# Side-chain chemistry at a binder interface with ribosomal protein L23a

The site considered here on mammalian (Boreoeutheria) ribosomal protein L23a mixes hydrophobic side chains from helices, strands and loops with charged groups and backbone that can accept or donate hydrogen bonds. A helical binder must cover the nonpolar surface while finding partners for the polar groups it buries. Because the structures are modelled rather than measured, every effect on binding described below is a prediction.

The target sequence, which may represent one domain of the protein, is: MKKIEDNTLVFIVDVKANKHQIKQAVKKKKLYDIDVAKVNTLIRPNGEKKAYVRLAPDYDAFDVANKIGII

The starting 91-residue minibinder is: SEAALIDALMDAMEAADVRTEAGRDRIERALDRLVAGVTSADEYKSRMRSLYREYRRRALSYSPALRRRVRRDMKYVLDIAIFQIALLESQ

Folding the sequences together gives this model.
């Protein structure tokens, strides 16, 4: 469940992934810096792990996608 | 086929609204099908380029209101793709 407010993205991740691994994966530099403000996780009743990743206010998906070459 | 899965995701973005949980779920399911079995960042990127090409093509015909909503839905898909590509590249 993604909350669009506050630049928070919601992802299903490997149950073994910890907050540090998730934060480092999102911060990976590919022609740009993505600032990760906070990472929260929870385990859903079906066993999936959800990650709630808050990004800096200046994050723009179209800009980042262009920089990494997917658009 | 990839083209059929791209069409299905575009149909979902045109029909759904990511401001709702049901809309997010529909778009996520269609995206999951498009990227099913993808294990490399390069392949994920290739499928996203193909999706974006079709999005741009269809957007030429959108009304202003539909264009705004589908752009919001496309942004949601790109958010997921950026994250998943970063995870694949960190391996």
């Amino acid at each position: 469940m993604k909350k669009i407010e506050d630049n928070t993205l919601v992802f299903i991740v490997d149950v073994k992934a910890n907050k540090h691994q998730i934060k480092q994966a999102v911060k990976k530099k590919k022609l740009y810096d993505i600032d990760v403000a906070k990472v929260n996780t929870l385990i859903r009743p079906n066993g999936e792990k959800k990650a709630y990743v808050r990004l800096a206010p200046d994050y723009d998906a179209f800009d980042v996608a262009n920089k990494i070459g997917i658009i | 086929s990839e083209a059929a899965l791209i069409d299905a995701l575009m149909d979902a973005m045109e029909a759904a609204d990511v401001r709702t949980e049901a809309g997010r779920d529909r778009i996520e399911r269609a995206l999951d099908r498009l990227v099913a079995g993808v294990t490399s960042a390069d392949e994920y990127k290739s499928r996203m380029r193909s999706l974006y090409r079709e999005y741009r093509r269809r957007a030429l015909s959108y009304s202003p209101a539909l264009r705004r909503r589908v752009r919001r839905d496309m942004k949601y898909v790109l958010d997921i793709a950026i994250f998943q590509i970063a995870l694949l590249e960190s391996q």

Initially, the binder meets the target mainly through helix 3, which lies against target Ile70 and Ile71, and helix 4, which runs past target Phe62, Tyr59 and Phe11. All substitutions are in the binder. Each variant is made from and compared with the template, meaning the best design so far.

## 1. Glu28Gln

Glu28Gln, in helix 2, is predicted to improve binding. The glutamate has no steady target contact, whereas glutamine packs against target Phe11 and Ile12 and hydrogen-bonds to the Ile12 backbone. A neutral amide is easier to bury than a carboxylate and can donate a hydrogen bond, which probably suits this strand. Binder Glu21 also gains salt bridges to target Arg44 and Lys50, and binder Asp25 to Lys50. Gln28 enters the template.

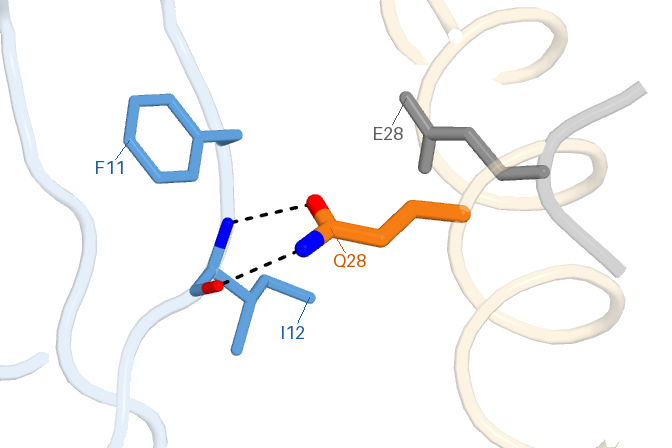
Glu28Gln beside target Phe11 and Ile12, with the old side chain gray, the new one orange and target residues blue. Here and below, any dashes link polar atoms that lie close in one sampled model; the text counts only contacts that most of the models share.

## 2. Arg71Trp

Arg71Trp, in helix 4, is predicted to be neutral. Both side chains rest on target Phe62. The indole offers an aromatic surface but finds no additional partner, so arginine apparently serves just as well here. The template keeps Arg71.

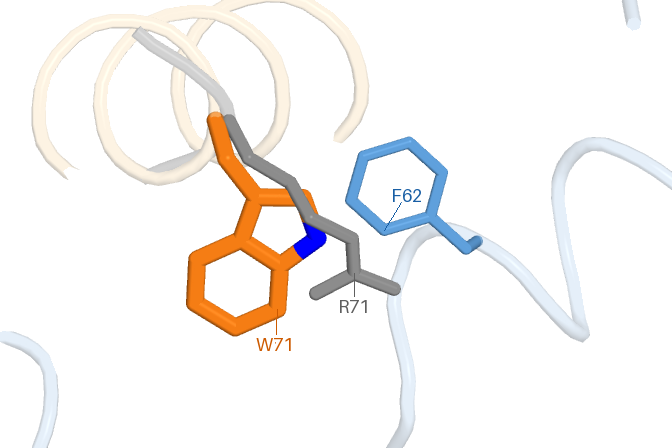
Arg71Trp next to target Phe62.

## 3. Met48Asn

With Met48Asn in helix 3, predicted affinity is essentially unchanged. Asparagine preserves methionine's contact with target Ile70 and adds a hydrogen bond to its backbone. However, binder Leu78 loses contact with Ile70, and binder Ile82 with target Ala65. The polar gain may be offset by this lost packing, and Met48 stays.

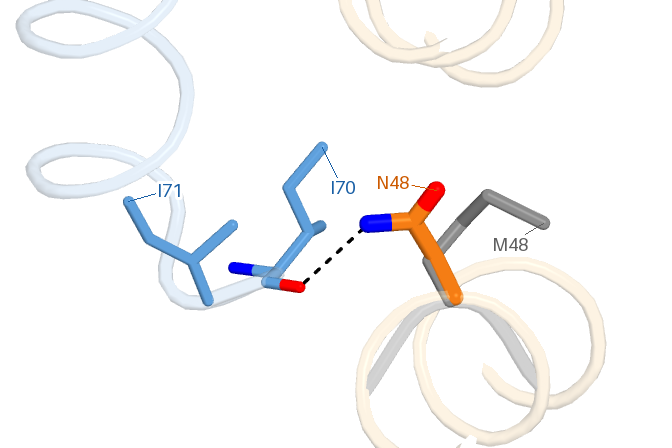
Met48Asn with target Ile70 and Ile71.

## 4. Tyr52Leu + Asp79Ser

The modelled interaction gets stronger with Tyr52Leu + Asp79Ser. In helix 3, Leu52 touches target Ile70 as well as Ile71, the tyrosine's partner. In helix 4, Ser79 keeps the aspartate's contact with target Leu9 and its hydrogen bond to Tyr59, though it no longer packs against that tyrosine. Serine may help by supplying this bond without placing a charge beside nonpolar groups.

Elsewhere, binder Lys45 gains a hydrogen bond to the target Ile68 backbone, while binder Leu78 loses Ile70 and Ile71. This variant cannot separate the two substitutions, and both are carried forward.

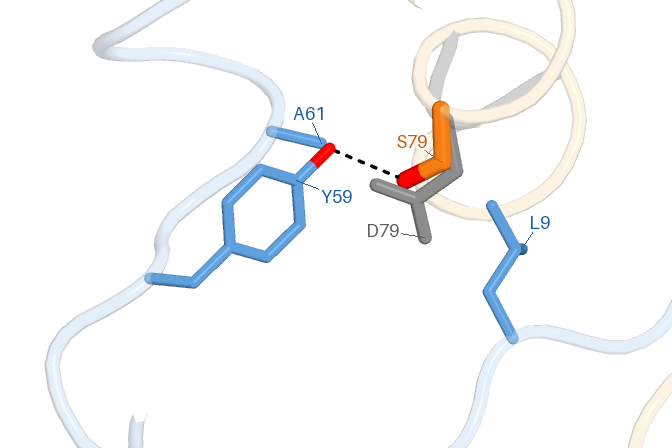
Asp79Ser among target Leu9, Tyr59 and Ala61.

## 5. Ile82Met

Ile82Met, in helix 4, is predicted to be severely damaging. Isoleucine fits against Ala61, Val64 and Ala65 on a target helix, but the methionine variant yields no reliable bound arrangement, so its contacts cannot be interpreted. A long, flexible chain may be a poor replacement for a compact, branched one. Ile82 is retained.

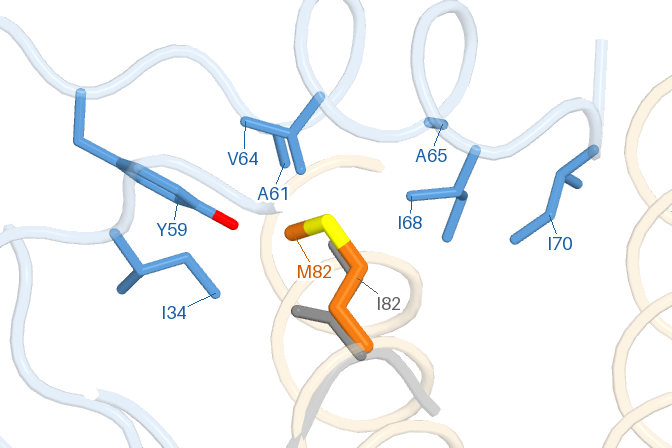
Ile82Met in the region of target Ala61, Val64 and Ala65.

## 6. Gln28Glu

Predicted affinity is far lower after the reversal Gln28Glu. Glutamate now touches target Val10 and forms a salt bridge with Lys50, but gives up the packing on Phe11 and Ile12 and the backbone hydrogen bond. The salt bridges from binder Glu21 to target Arg44 and Lys50 also disappear. One new ion pair seems insufficient to replace the network that accompanies the amide, and the template keeps Gln28.

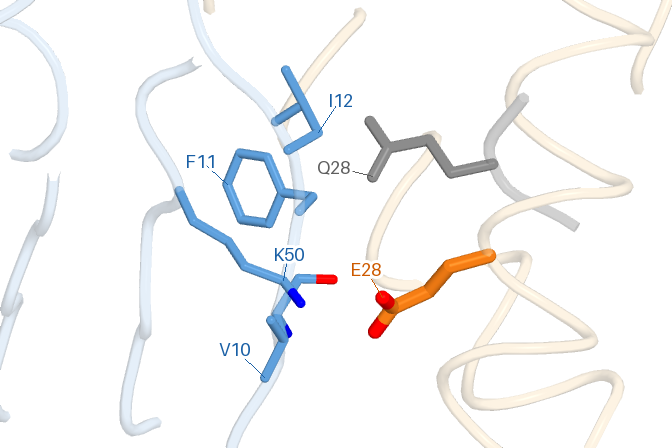
Gln28Glu with target Val10, Phe11, Ile12 and Lys50.

## 7. Ile80Met

Ile80Met, in helix 4, is predicted to impair binding. Isoleucine contacts target Phe11, and methionine reaches Leu9 as well. Yet binder Gln28 loses its packing on Phe11, and binder Glu21 and Asp25 lose their salt bridges to target Arg44. The longer side chain may unsettle neighboring helix 2, outweighing its extra reach. The substitution is dropped.

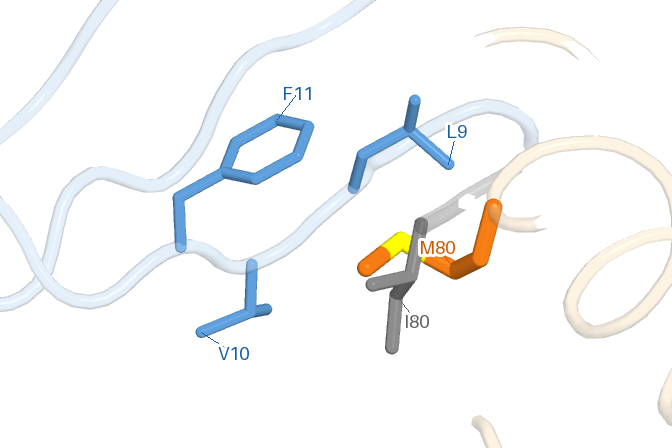
Ile80Met beside target Leu9, Val10 and Phe11.

## 8. Ile82Leu

The modelled interaction becomes much weaker with Ile82Leu. Leucine keeps target Val64 and Ala65 but exchanges Ala61 for Ile68, and binder Lys45 loses its hydrogen bond to the Ile68 backbone. These modest changes do not fully explain so large an effect. Since leucine is an isomer of isoleucine, the result suggests that branching matters here beyond size or hydrophobicity. Ile82 remains.

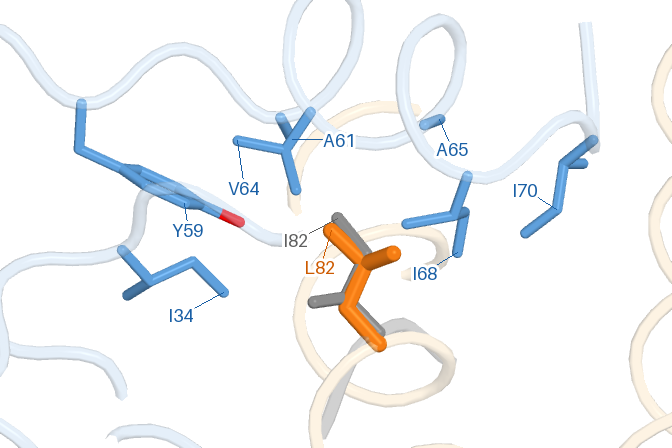
Ile82Leu near target Ala61, Val64, Ala65 and Ile68.

## 9. Arg49Met + Ile82Gln

Together, Arg49Met + Ile82Gln are predicted to be strongly deleterious. In helix 3, Met49 still touches target Ile70 but cannot make arginine's hydrogen bond to the Gly69 backbone. Gln82 hydrogen-bonds to target Tyr59 and the Ala61 backbone, keeping Val64 but losing the packing on Ala61 and Ala65. A polar group in this nonpolar spot is plausibly costly, although either substitution could be responsible. Neither is kept.

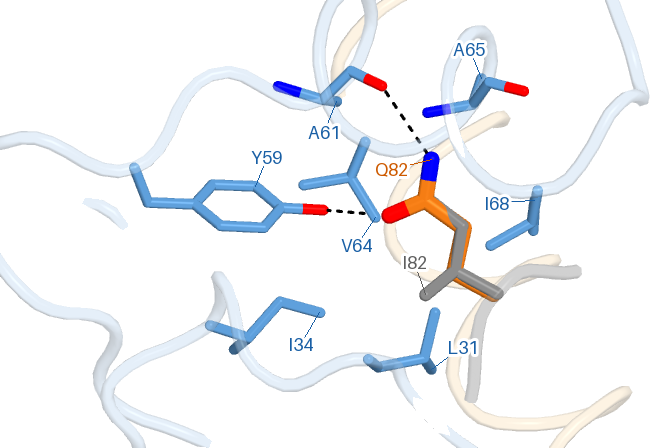
Ile82Gln with target Tyr59, Ala61, Val64 and Ala65.

## 10. Tyr76Arg

Tyr76Arg, in helix 4, sharply lowers predicted affinity. Both residues contact target Leu9, but tyrosine hydrogen-bonds to the backbone of Val10 and arginine to that of Thr8. Binder Glu21 and Asp25 also lose salt bridges. The rigid ring may hold its hydroxyl against the target strand in a way that flexible, charged arginine cannot imitate. Tyr76 stays in the template.

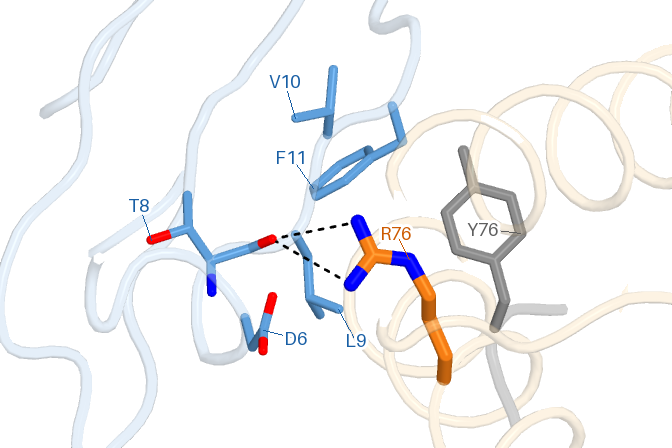
Tyr76Arg alongside target Thr8, Leu9 and Val10.

## 11. Arg49Met + Phe83Trp

Arg49Met + Phe83Trp is predicted to impair binding severely. Met49 again lacks the bond to target Gly69. Phe83, in helix 4, fills a hydrophobic pocket formed by target Leu9, Phe11, Ile22, Val26, Val36, Val53 and Leu55, whereas tryptophan touches only Phe11 and Val13. The binder shifts, and its Gln28 loses the hydrogen bond to target Ile12. The indole is probably too bulky for the pocket, but its effect is not isolated from that of Met49. The template is unchanged.

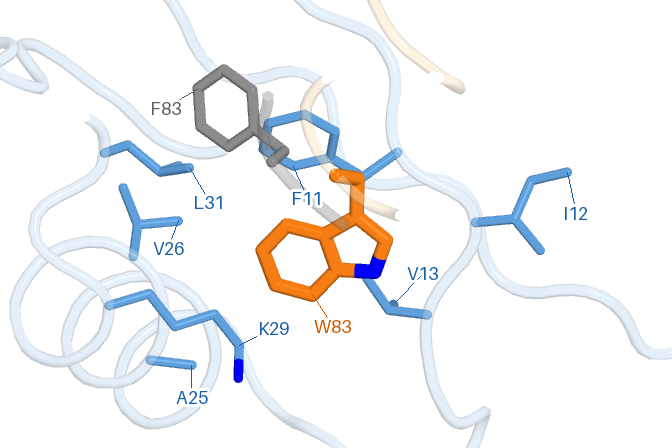
Phe83Trp near target Phe11, Val13 and Val26.

## 12. Lys75Ser

Lys75Ser, in helix 4, is predicted to be beneficial. Lysine lies against target Ala61 and Phe62, which serine only grazes. Meanwhile, binder Tyr55 gains contact with Phe62, and binder Ala86 loses target Tyr32. The contacts offer no clear explanation, though removing a long, charged side chain may ease crowding or the cost of shedding water. Ser75 joins the template.

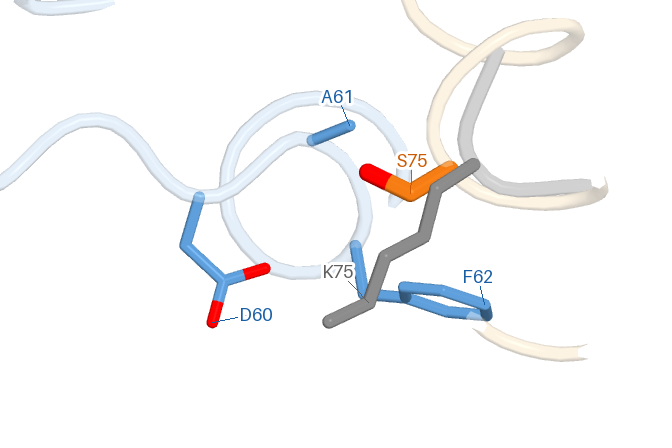
Lys75Ser beside target Asp60, Ala61 and Phe62.

## 13. Ile80Leu

Ile80Leu is predicted to be highly damaging. Where isoleucine packs against target Phe11, leucine makes only glancing contact with Val10 and Phe11. Binder Gln28 also loses its packing on Phe11 and Ile12 and its backbone hydrogen bond. As with methionine, a different shape at position 80 appears to disturb the way helix 2 meets the strand. Ile80 is kept.

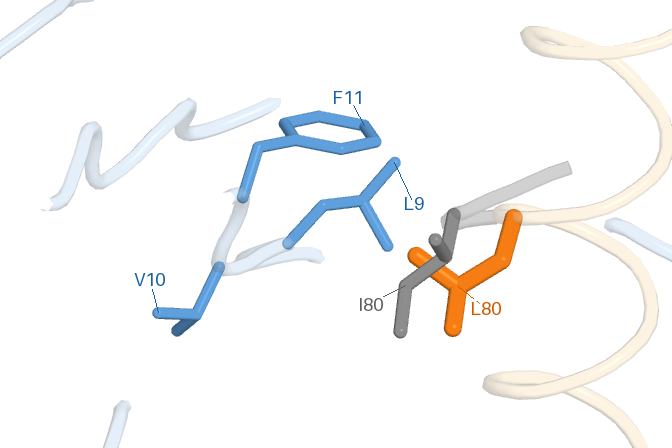
Ile80Leu against target Leu9, Val10 and Phe11.

## 14. Leu78Tyr

Predicted affinity falls with Leu78Tyr in helix 4. Tyrosine maintains leucine's contacts with target Phe62 and Ala65 and adds Ile70, but binder Tyr55 loses contact with Phe62. The larger ring may crowd this nonpolar patch, and its hydroxyl finds no hydrogen-bond partner on the target. The template retains leucine.

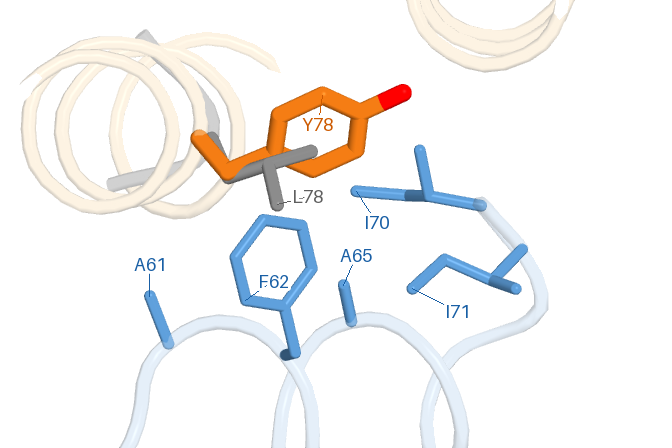
Leu78Tyr among target Phe62, Ala65 and Ile70.

## 15. Leu87Glu

Leu87Glu, toward the end of helix 4, weakens the modelled interaction. Leucine covers Gln21, Ile22 and Ala25 on a target helix, and glutamate trades these contacts for a salt bridge with Lys29. Binder Gln28 also loses its hydrogen bond to target Ile12. The ion pair probably repays too little of the lost hydrophobic burial, and Leu87 stays.

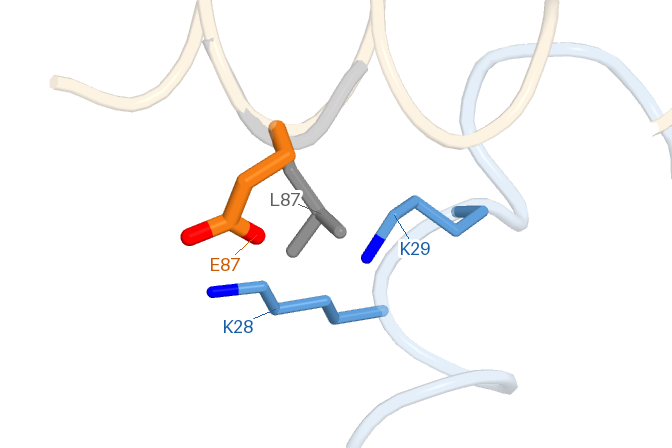
Leu87Glu near target Lys28 and Lys29, with the old binder superimposed on the new pose.

## 16. Leu52Tyr

Leu52Tyr, which restores the original residue, is predicted to be advantageous. Leucine contacts only target Ile70 in this template, whereas tyrosine spans Phe62 and Ile71. Binder Leu78 regains Ile70 and Ile71, although binder Lys45 loses its bond to target Ile68. The ring seems to complete a hydrophobic cluster, and Tyr52 is adopted. This suggests that Asp79Ser supplied the gain in variant 4, with the caveat that position 75 has since changed.

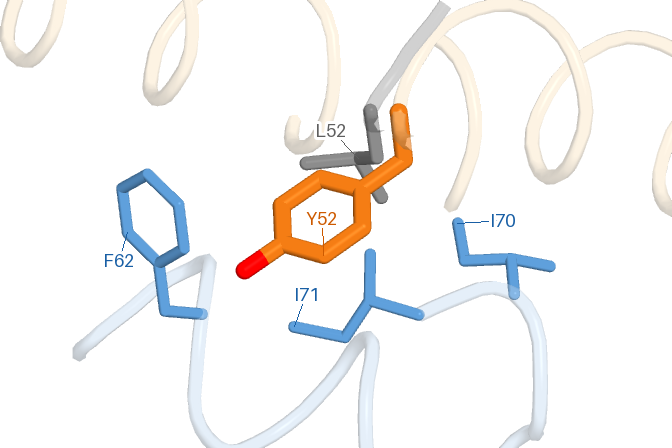
Leu52Tyr with target Phe62, Ile70 and Ile71.

## 17. Phe83Lys

With Phe83Lys, the modelled interaction is far weaker. Phenylalanine occupies the pocket lined by target Phe11 and its aliphatic neighbors, but lysine makes no lasting target contact. The binder moves, losing the salt bridges from its Glu21 and Asp25. Burying a positive charge in this pocket would be costly, which probably explains why it is vacated. Phe83 is retained.

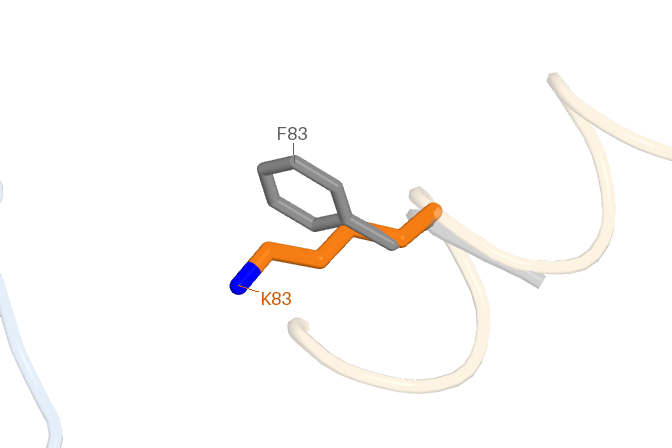
Phe83Lys with the old binder superimposed on the new pose and no target residue close enough to be drawn.

## The resulting design

The best design is variant 16, which differs from the start by Glu28Gln + Lys75Ser + Asp79Ser. Its interface is modelled with confidence, and its predicted binding is much stronger than that of the starting binder.

Its sequence is: SEAALIDALMDAMEAADVRTEAGRDRIQRALDRLVAGVTSADEYKSRMRSLYREYRRRALSYSPALRRRVRRDMSYVLSIAIFQIALLESQ

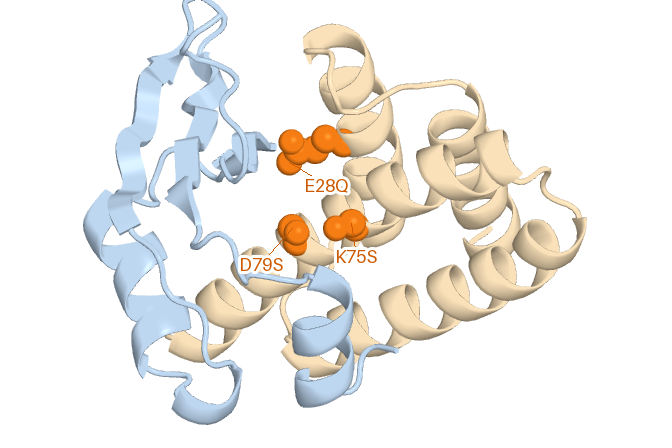
The whole final complex, with the target pale blue, the binder pale orange and side chains that differ from the start as orange spheres.

## What this target asks of a binder

The predictions favor a closely fitted hydrophobic face on binder helix 4. Phe83 fills the main pocket, Ile82 meets target Ala61, Val64 and Ala65, and Ile80 rests on target Phe11. Both isoleucines are preferred even to leucine or methionine. Leu87 extends the nonpolar face, while Leu78 and the helix 3 aromatic Tyr52 cover target Phe62 and Ile71.

Around this core, the models favor neutral polar groups: binder Gln28 and Tyr76 bonded to the target strand's backbone, a small serine at 75, and probably serine at 79 to meet target Tyr59. Charge appears better placed at binder Glu21 and Asp25, opposite target Arg44 and Lys50. Positions 48 and 71 tolerate the alternatives tried, and the contribution of Arg49 remains unresolved.

The predictions argue against charge at binder positions 28, 76, 83 and 87, against extra bulk at 78 and probably 83, and against accepting a new salt bridge or hydrogen bond at the expense of well-fitted packing.